User: Which surface of this bacterial lectin does the 66-residue minibinder cover?

Target: MNNVSSWSGKVYTDNPLGTSTEIEVQAGQYLTVLAKGWAKYGKEEYAIISPQGRIPRYSTDLRLSKSSLLVVINDIFQPVEGYLYKWLVPVSGVVKIVFSDNPDMYTDNTGFFDVEIYIED

Starting binder: QAVSAAEIERRVEMYSALSEATRTIYRRYRRANAGDDGDDDNRMSESQVRRLFDEAERELERRYLN

The predicted pose of the binder on its target:
Amino acid sequence: MNNVSSWSGKVYTDNPLGTSTEIEVQAGQYLTVLAKGWAKYGKEEYAIISPQGRIPRYSTDLRLSKSSLLVVINDIFQPVEGYLYKWLVPVSGVVKIVFSDNPDMYTDNTGFFDVEIYIED
Amino acid sequence: QAVSAAEIERRVEMYSALSEATRTIYRRYRRANAGDDGDDDNRMSESQVRRLFDEAERELERRYLN
Repeated sequence: MNNVSSWSGKVYTDNPLGTSTEIEVQAGQYLTVLAKGWAKYGKEEYAIISPQGRIPRYSTDLRLSKSSLLVVINDIFQPVEGYLYKWLVPVSGVVKIVFSDNPDMYTDNTGFFDVEIYIED
Repeated sequence: QAVSAAEIERRVEMYSALSEATRTIYRRYRRANAGDDGDDDNRMSESQVRRLFDEAERELERRYLN
């Protein structure tokens, strides 16, 4: 049986509870997550972030910082670094997508990412 | 419309390429806006960065979805 469940939606960066897809996955399925766009995590011009990372803080550090976008299933937190391809789901549960930030930093966040999810057996 | 495994793979390839484009855009932004240089004439604005993201996304969609 070749079932592909899918979801797409906007994941807002000012929501500490994240976005529930309402899709339940089973342990042993494969999850693909694709995310694009950009958002602000502060009012400074350099405070730009995407699912692929954020602008380096220092001019001499050209490596991207890690993404703050997470897939959350129950107690499992899996980073999404722009995309996640056929990740073997370790537990059953409802899939949430969360923009992770310090609890008191969400008020400076604006914007959203466009996220697509595919589940395969 | 049903989404095939092959279509998922093509979309993943596009998003992988978007990650590389994002690194390039961020390096350009950081180089242009480095505080040590202090050259306001060459600074990139937030709207210029957004435009570069939009252009990269459209270019990759043409490449991978056509």

Reply: It covers strands bearing target Leu34, Lys36, Glu116 and Tyr118, along with loops bearing Trp38, Ile55 and Tyr83. The binder's first helix spans both regions, while its second lies by target Lys36, Trp38 and Lys40. All structures and binding changes here are computed from a model's assessment of each variant's interface, and none is measured.

User: What does Tyr15Gln+Arg30Met do to the binder?

Reply: The predicted effect is negative. In the first helix, Tyr15 lies against target Leu34, Ala35, Lys36 and Tyr83 and hydrogen-bonds to Glu116. Glutamine bonds to the target's Ala35 backbone but loses Lys36 and Glu116, while Met30 trades target Ile55 for Pro56. Either swap could be responsible.

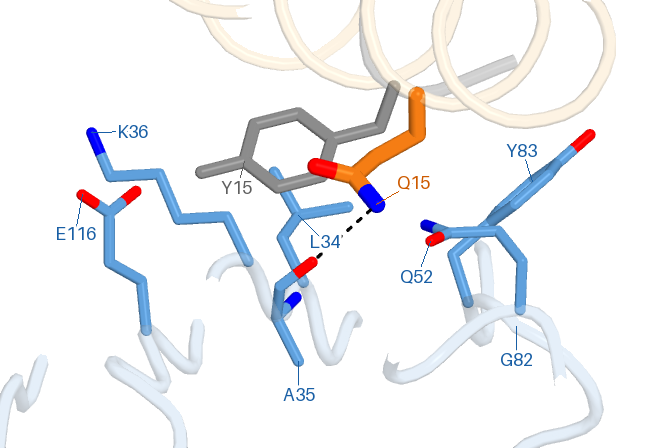
Tyr15Gln near target Leu34, Ala35 and Glu116, with the old side chain gray, the new one orange and target residues blue. In every panel, a dashed line is a polar contact in that particular model; only those that persist from model to model count as bonds in the text.

User: And Tyr15Leu+Glu57Trp?

Reply: Predicted affinity is much lower. The swaps remove the tyrosine's hydrogen bond and the second helix's salt bridge to target Lys36. The model cannot place this binder reliably, so its new contacts are unknown.

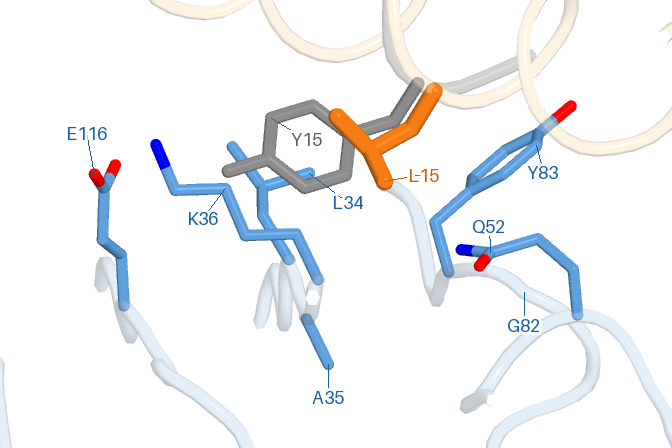
Tyr15Leu beside target Leu34, Lys36 and Glu116.

User: What about Tyr15Lys+Tyr26Trp?

Reply: It comes out far behind in the prediction, again with no trustworthy placement. Tyr26, further along the first helix, hydrogen-bonds to target Ser50 and the Gly53 backbone. Bulkier tryptophan may fit that loop poorly, though losing Tyr15 could also explain the drop.

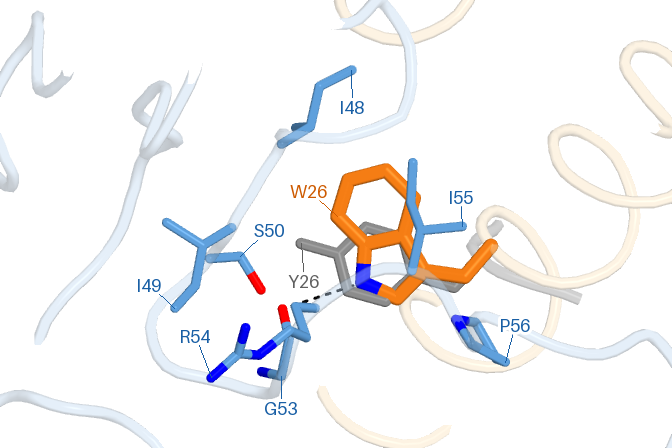
Tyr26Trp near target Ser50, Gly53 and Ile55.

User: How does Arg11Tyr+Asp36Leu+Glu46Asp fare?

Reply: Predicted binding is reduced. Tyr11 rests on target Leu34 and Tyr118, but target Glu116 loses both its salt bridge from Arg11 and its bond from Tyr15, a plausible cause. Asp46 preserves the second helix's salt bridge to target Lys40, and binder loop position 36 makes no lasting contact either way.

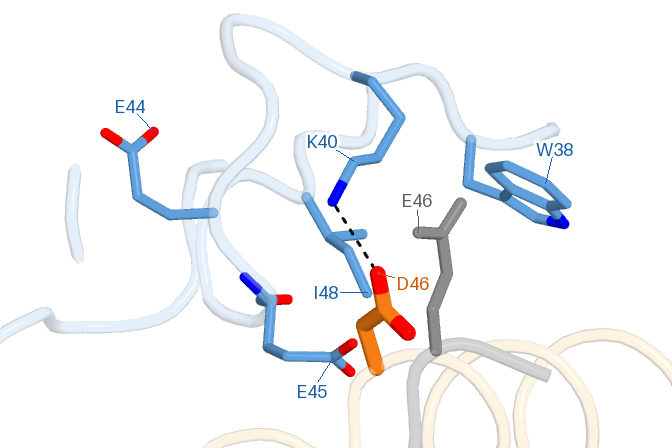
Glu46Asp near target Lys40, Glu45 and Ile48.

User: What happens with Arg11Lys+Tyr15Glu?

Reply: Predicted affinity is lower. Lys11 keeps the salt bridge to target Glu116, but Glu15 touches only target Leu34 and Tyr83. An acid is probably a poor substitute for a ring that donates a hydrogen bond to another acid.

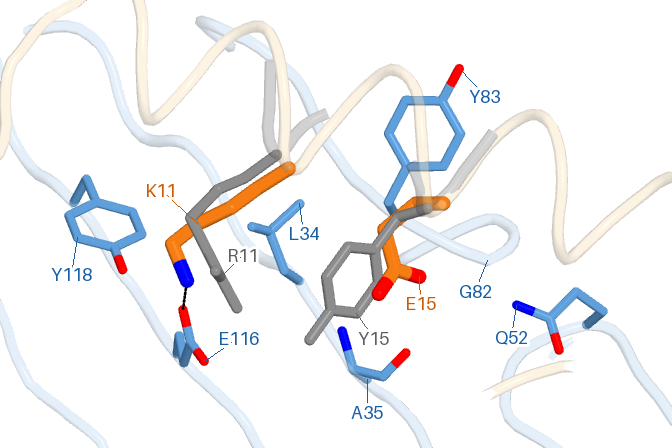
Arg11Lys+Tyr15Glu near target Leu34, Tyr83 and Glu116.

User: And Val12Thr+Arg50Glu?

Reply: Predicted binding is essentially unchanged, so the starting design remains the incumbent. Thr12, similar in shape to valine, stays against target Tyr83 and Tyr85 and adds Leu34. In the second helix, position 50 touches target Trp38 with either charge.

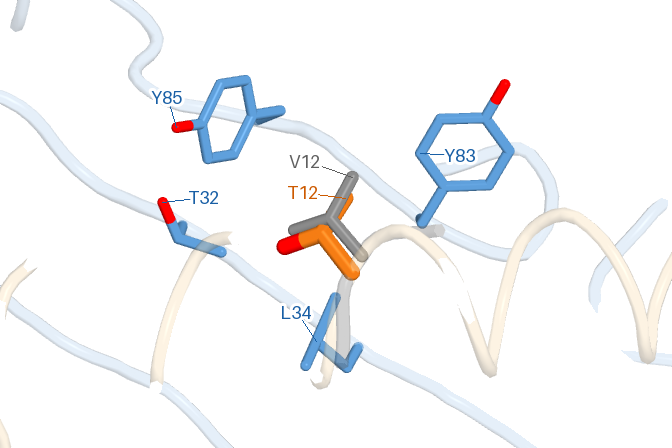
Val12Thr among target Leu34, Tyr83 and Tyr85.

User: What does Ala5Arg+Ser19Asp+Gly38Ala give?

Reply: This step comes out ahead in the prediction and becomes the incumbent. Where Ser19 only grazes the target from the first helix, Asp19 hydrogen-bonds to target Gln52 and leans on Tyr83. Arg5 approaches the like-charged target Lys86, and Ala38 in the binder's loop has no stable contact. Asp19 is the likeliest contributor, but it is not tested alone.

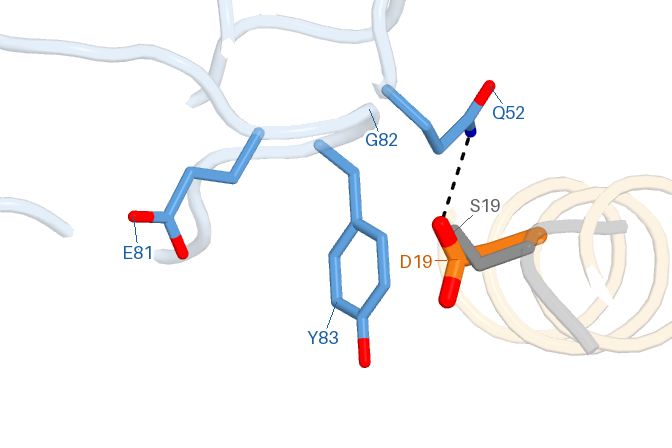
Ser19Asp beside target Gln52, Glu81 and Tyr83.

User: What about Tyr26Gln+Arg50Trp on that design?

Reply: The predicted effect is negative. Gln26 keeps hydrogen bonds to target Ser50 and Gly53 but covers less of that loop. Trp50 touches target Trp38 as arginine does, while binder Asp54 loses its bond to that residue. Either loss may matter.

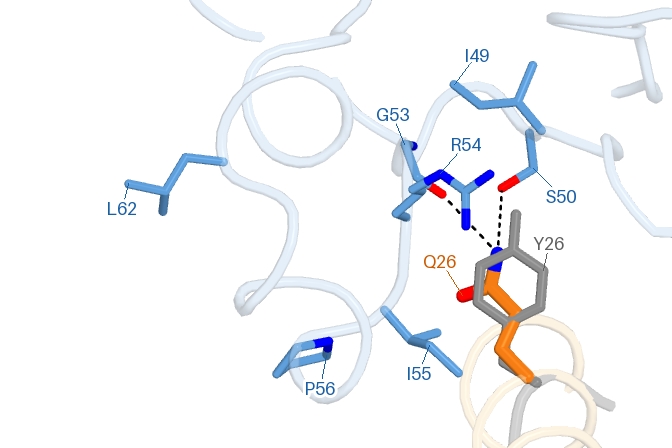
Tyr26Gln near target Ser50, Gly53 and Ile55.

User: And Tyr26Gln+Arg30Phe+Asn42Lys?

Reply: Predicted binding is sharply reduced. Here Gln26 touches target Ile55 without any of the tyrosine's hydrogen bonds. Position 30 leaves target Pro56, Tyr58, Ser59 and Asp61 for Tyr46 and Arg57, and binder loop position 42 stays unengaged. The first helix seems to lose its hold on the target loop.

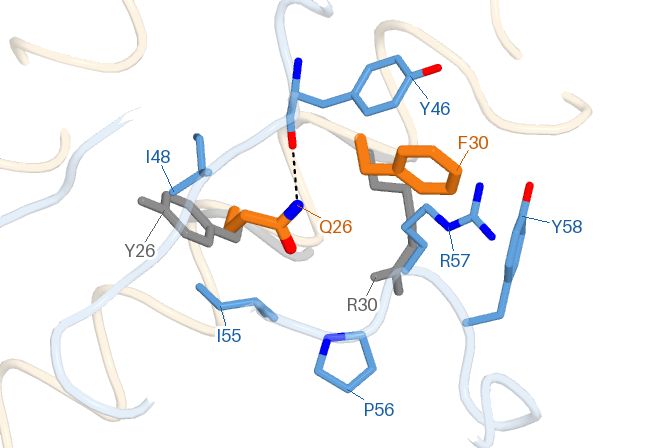
Tyr26Gln+Arg30Phe near target Tyr46, Ile55 and Arg57, with the old binder overlaid on the new pose.

User: How about Val3Leu+Tyr26Gln+Arg30Phe?

Reply: It falls far behind in the prediction. Leu3 keeps valine's contact with target Tyr118, but the binder shifts, Gln26 only skims the target's Ser50 loop, and Phe30 lies on target Arg57 and Tyr58. Lost hydrogen bonds at position 26 may again contribute.

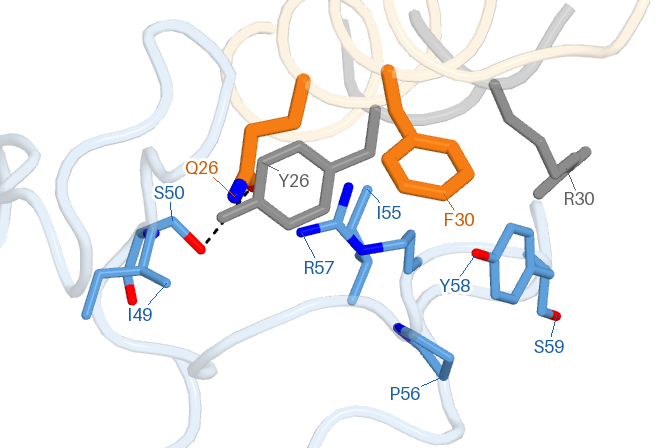
Tyr26Gln+Arg30Phe near target Ser50, Arg57 and Tyr58.

User: What does Ser16Arg+Tyr26Pro do?

Reply: Predicted affinity is lower. Arg16 adds a hydrogen bond to serine's contact with target Tyr83, but Pro26 gives up the tyrosine's network and touches only target Ile48. Proline cannot donate hydrogen bonds and may also distort the helix.

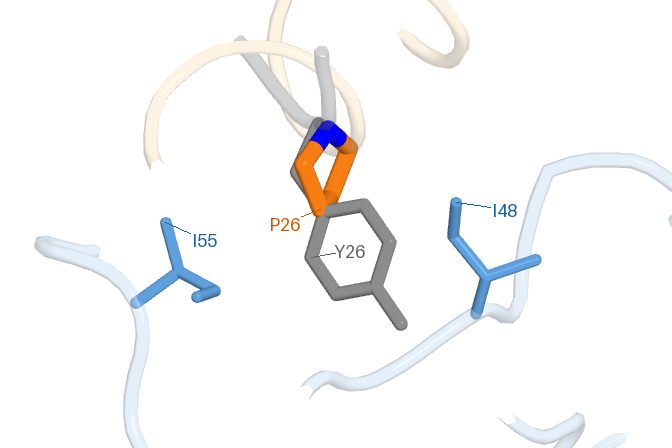
Tyr26Pro near target Ile48 and Ile55, with the old binder overlaid on the new pose.

User: And Val12Ile+Arg30Ala+Val49Ala?

Reply: The predicted effect is strongly negative. Ile12 gains target Leu34 and Tyr83, but Ala30 loses the target loop around Pro56, and Ala49 in the second helix loses target Ile48 and Ile55. The alanines probably leave those surfaces uncovered.

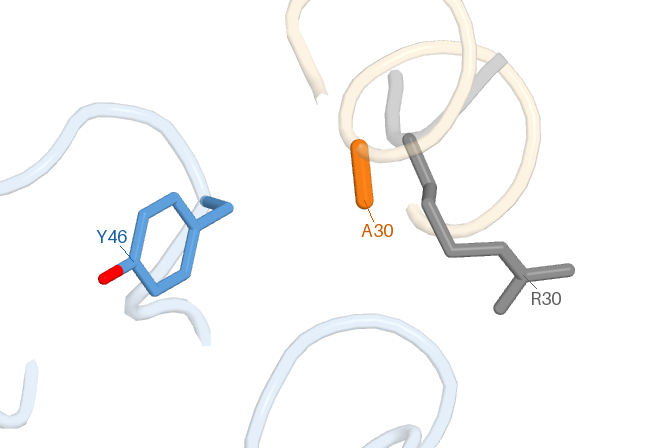
Arg30Ala near target Tyr46, with the old binder overlaid on the new pose.

User: What about Ala34Gln+Phe53Ser?

Reply: Predicted binding is improved, making this the incumbent. Ala34 merely rests on target Tyr58, whereas the glutamine hydrogen-bonds to the backbone of target Pro56, Arg57 and Ser59. Ser53 keeps phenylalanine's contact with target Trp38 and adds a hydrogen bond. Binder Thr22, Tyr26 and Val49 also reach that tryptophan now, perhaps because serine leaves room. Either swap could supply the gain.

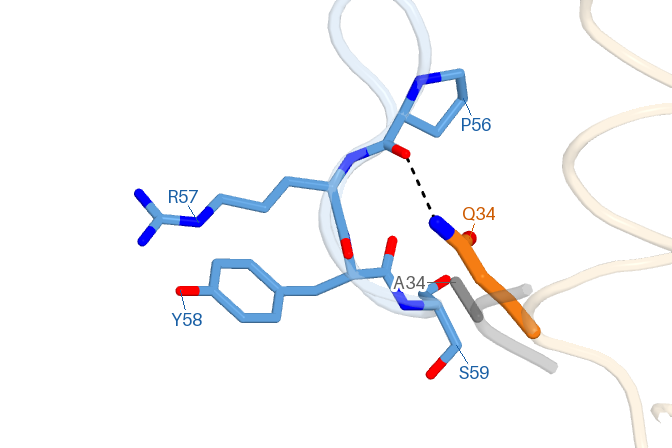
Ala34Gln beside target Pro56, Arg57, Tyr58 and Ser59.

User: How does Ser16Arg+Tyr26Gln fare?

Reply: Predicted affinity is higher, and both swaps carry forward. Arg16 stays on target Tyr83, though without the hydrogen bond serine makes in the previous incumbent. Gln26 retains bonds to target Ser50 and Gly53 and contact with Trp38 and Ile55. These contacts do not explain the gain. Earlier designs with glutamine fall behind, so its effect may depend on the accompanying swaps.

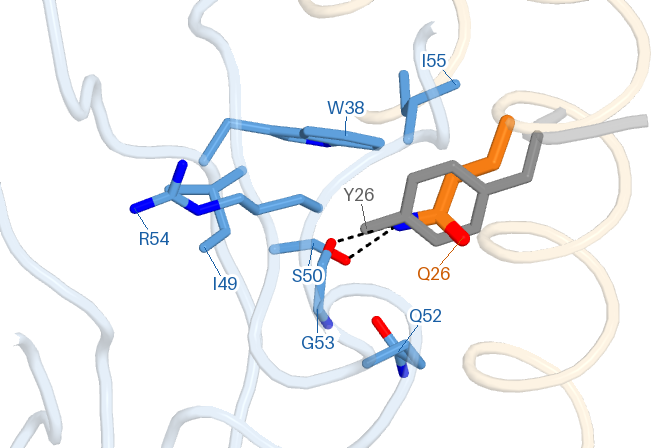
Tyr26Gln among target Trp38, Ser50, Gly53 and Ile55.

User: And Ile8Val+Gln34Gly?

Reply: The prediction is about level, so the incumbent stays. Val8 touches target Val4 and Tyr118 just as isoleucine does. Gly34 loses the bond to target Pro56, but a new backbone bond between binder Gly35 and target Arg57 may compensate.

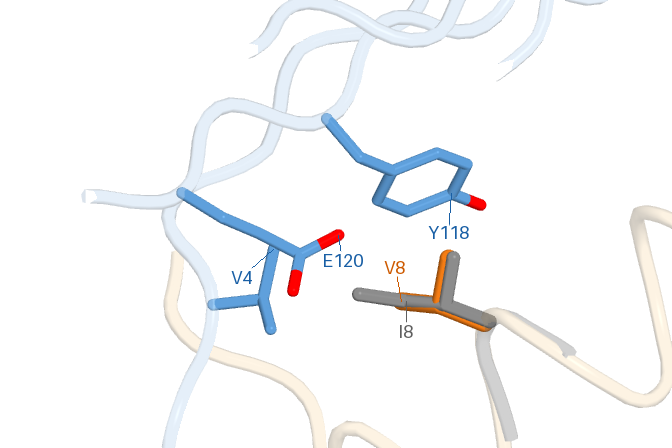
Ile8Val near target Val4, Tyr118 and Glu120.

User: What happens with Val3Leu+Gln26Phe+Gln34Ala?

Reply: Predicted binding is greatly reduced. Leu3 still meets target Tyr118, but the binder shifts. Phe26 lies against target Trp38, Ile48 and Ile55 with no polar group for Ser50 or Gly53, and Ala34 loses the bond to target Pro56. Nonpolar contact apparently does not replace those bonds.

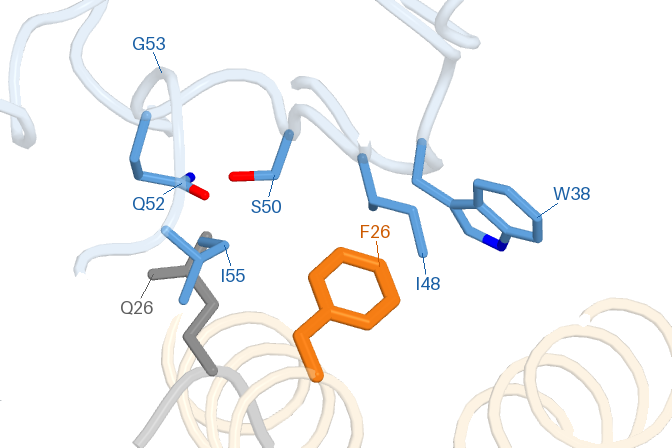
Gln26Phe among target Trp38, Ile48, Ser50 and Ile55.

User: What about Tyr15Lys+Asp19Lys+Gln34Asp?

Reply: This step comes out far behind in the prediction. Lys15 loses target Lys36 and Glu116, Lys19 trades its hydrogen bond with target Gln52 for one to the Glu81 backbone, and Asp34 hardly reaches the target. The binder also shifts, and no single swap can be blamed.

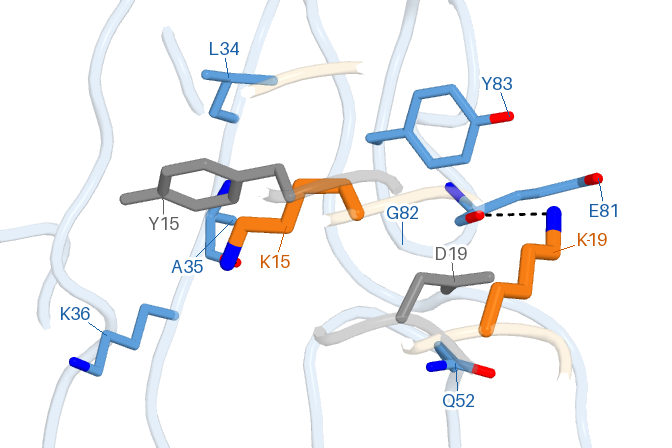
Tyr15Lys+Asp19Lys near target Leu34, Gln52, Glu81 and Tyr83.

User: And Arg30Phe+Gln34Asp?

Reply: The predicted effect is roughly neutral, leaving the incumbent in place. Phe30 extends arginine's contact with target Pro56 to Arg57 and Tyr58, possibly offsetting the backbone bond that Asp34 gives up.

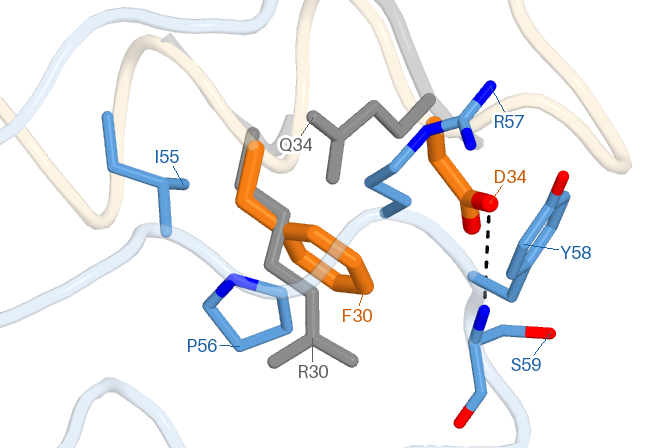
Arg30Phe+Gln34Asp beside target Pro56, Arg57 and Tyr58.

User: Which design is best overall?

Reply: The one carrying Ala5Arg+Ser16Arg+Ser19Asp+Tyr26Gln+Ala34Gln+Gly38Ala+Phe53Ser. It comes out far ahead of the start in the prediction, with a confidently modelled interface.

Final binder: QAVSRAEIERRVEMYRALDEATRTIQRRYRRANQGDDADDDNRMSESQVRRLSDEAERELERRYLN

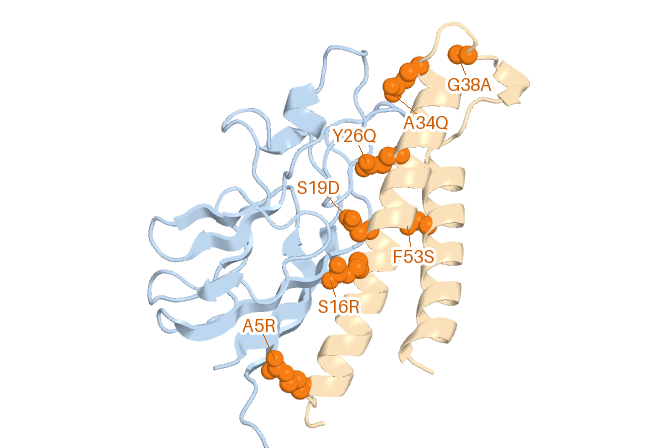
The final complex, with the target pale blue, the binder pale orange and side chains that differ from the start as orange spheres.

User: What does this target want from a binder?

Reply: Over the strands, the predictions favor tyrosine at binder position 15 and a positive charge at 11, both engaging target Glu116, with modest branched side chains at 8 and 12. Over the loops, they favor hydrogen-bonding partners: Asp19 for target Gln52, and tyrosine or glutamine at 26, depending on its neighbours, for target Ser50 and Gly53. Binder Gln34 reaches the target backbone, though it appears replaceable when nearby contacts compensate.

On the second helix, the favored design sets a small, polar Ser53 against target Trp38, a nonpolar Val49 against target Ile48, and acids at 46 and 57 opposite target Lys40 and Lys36.

The predictions disfavor designs that replace Tyr15, put phenylalanine, tryptophan or proline at 26, or trim both 30 and 49 to alanine. Because every step combines swaps, these preferences for individual positions remain inferences.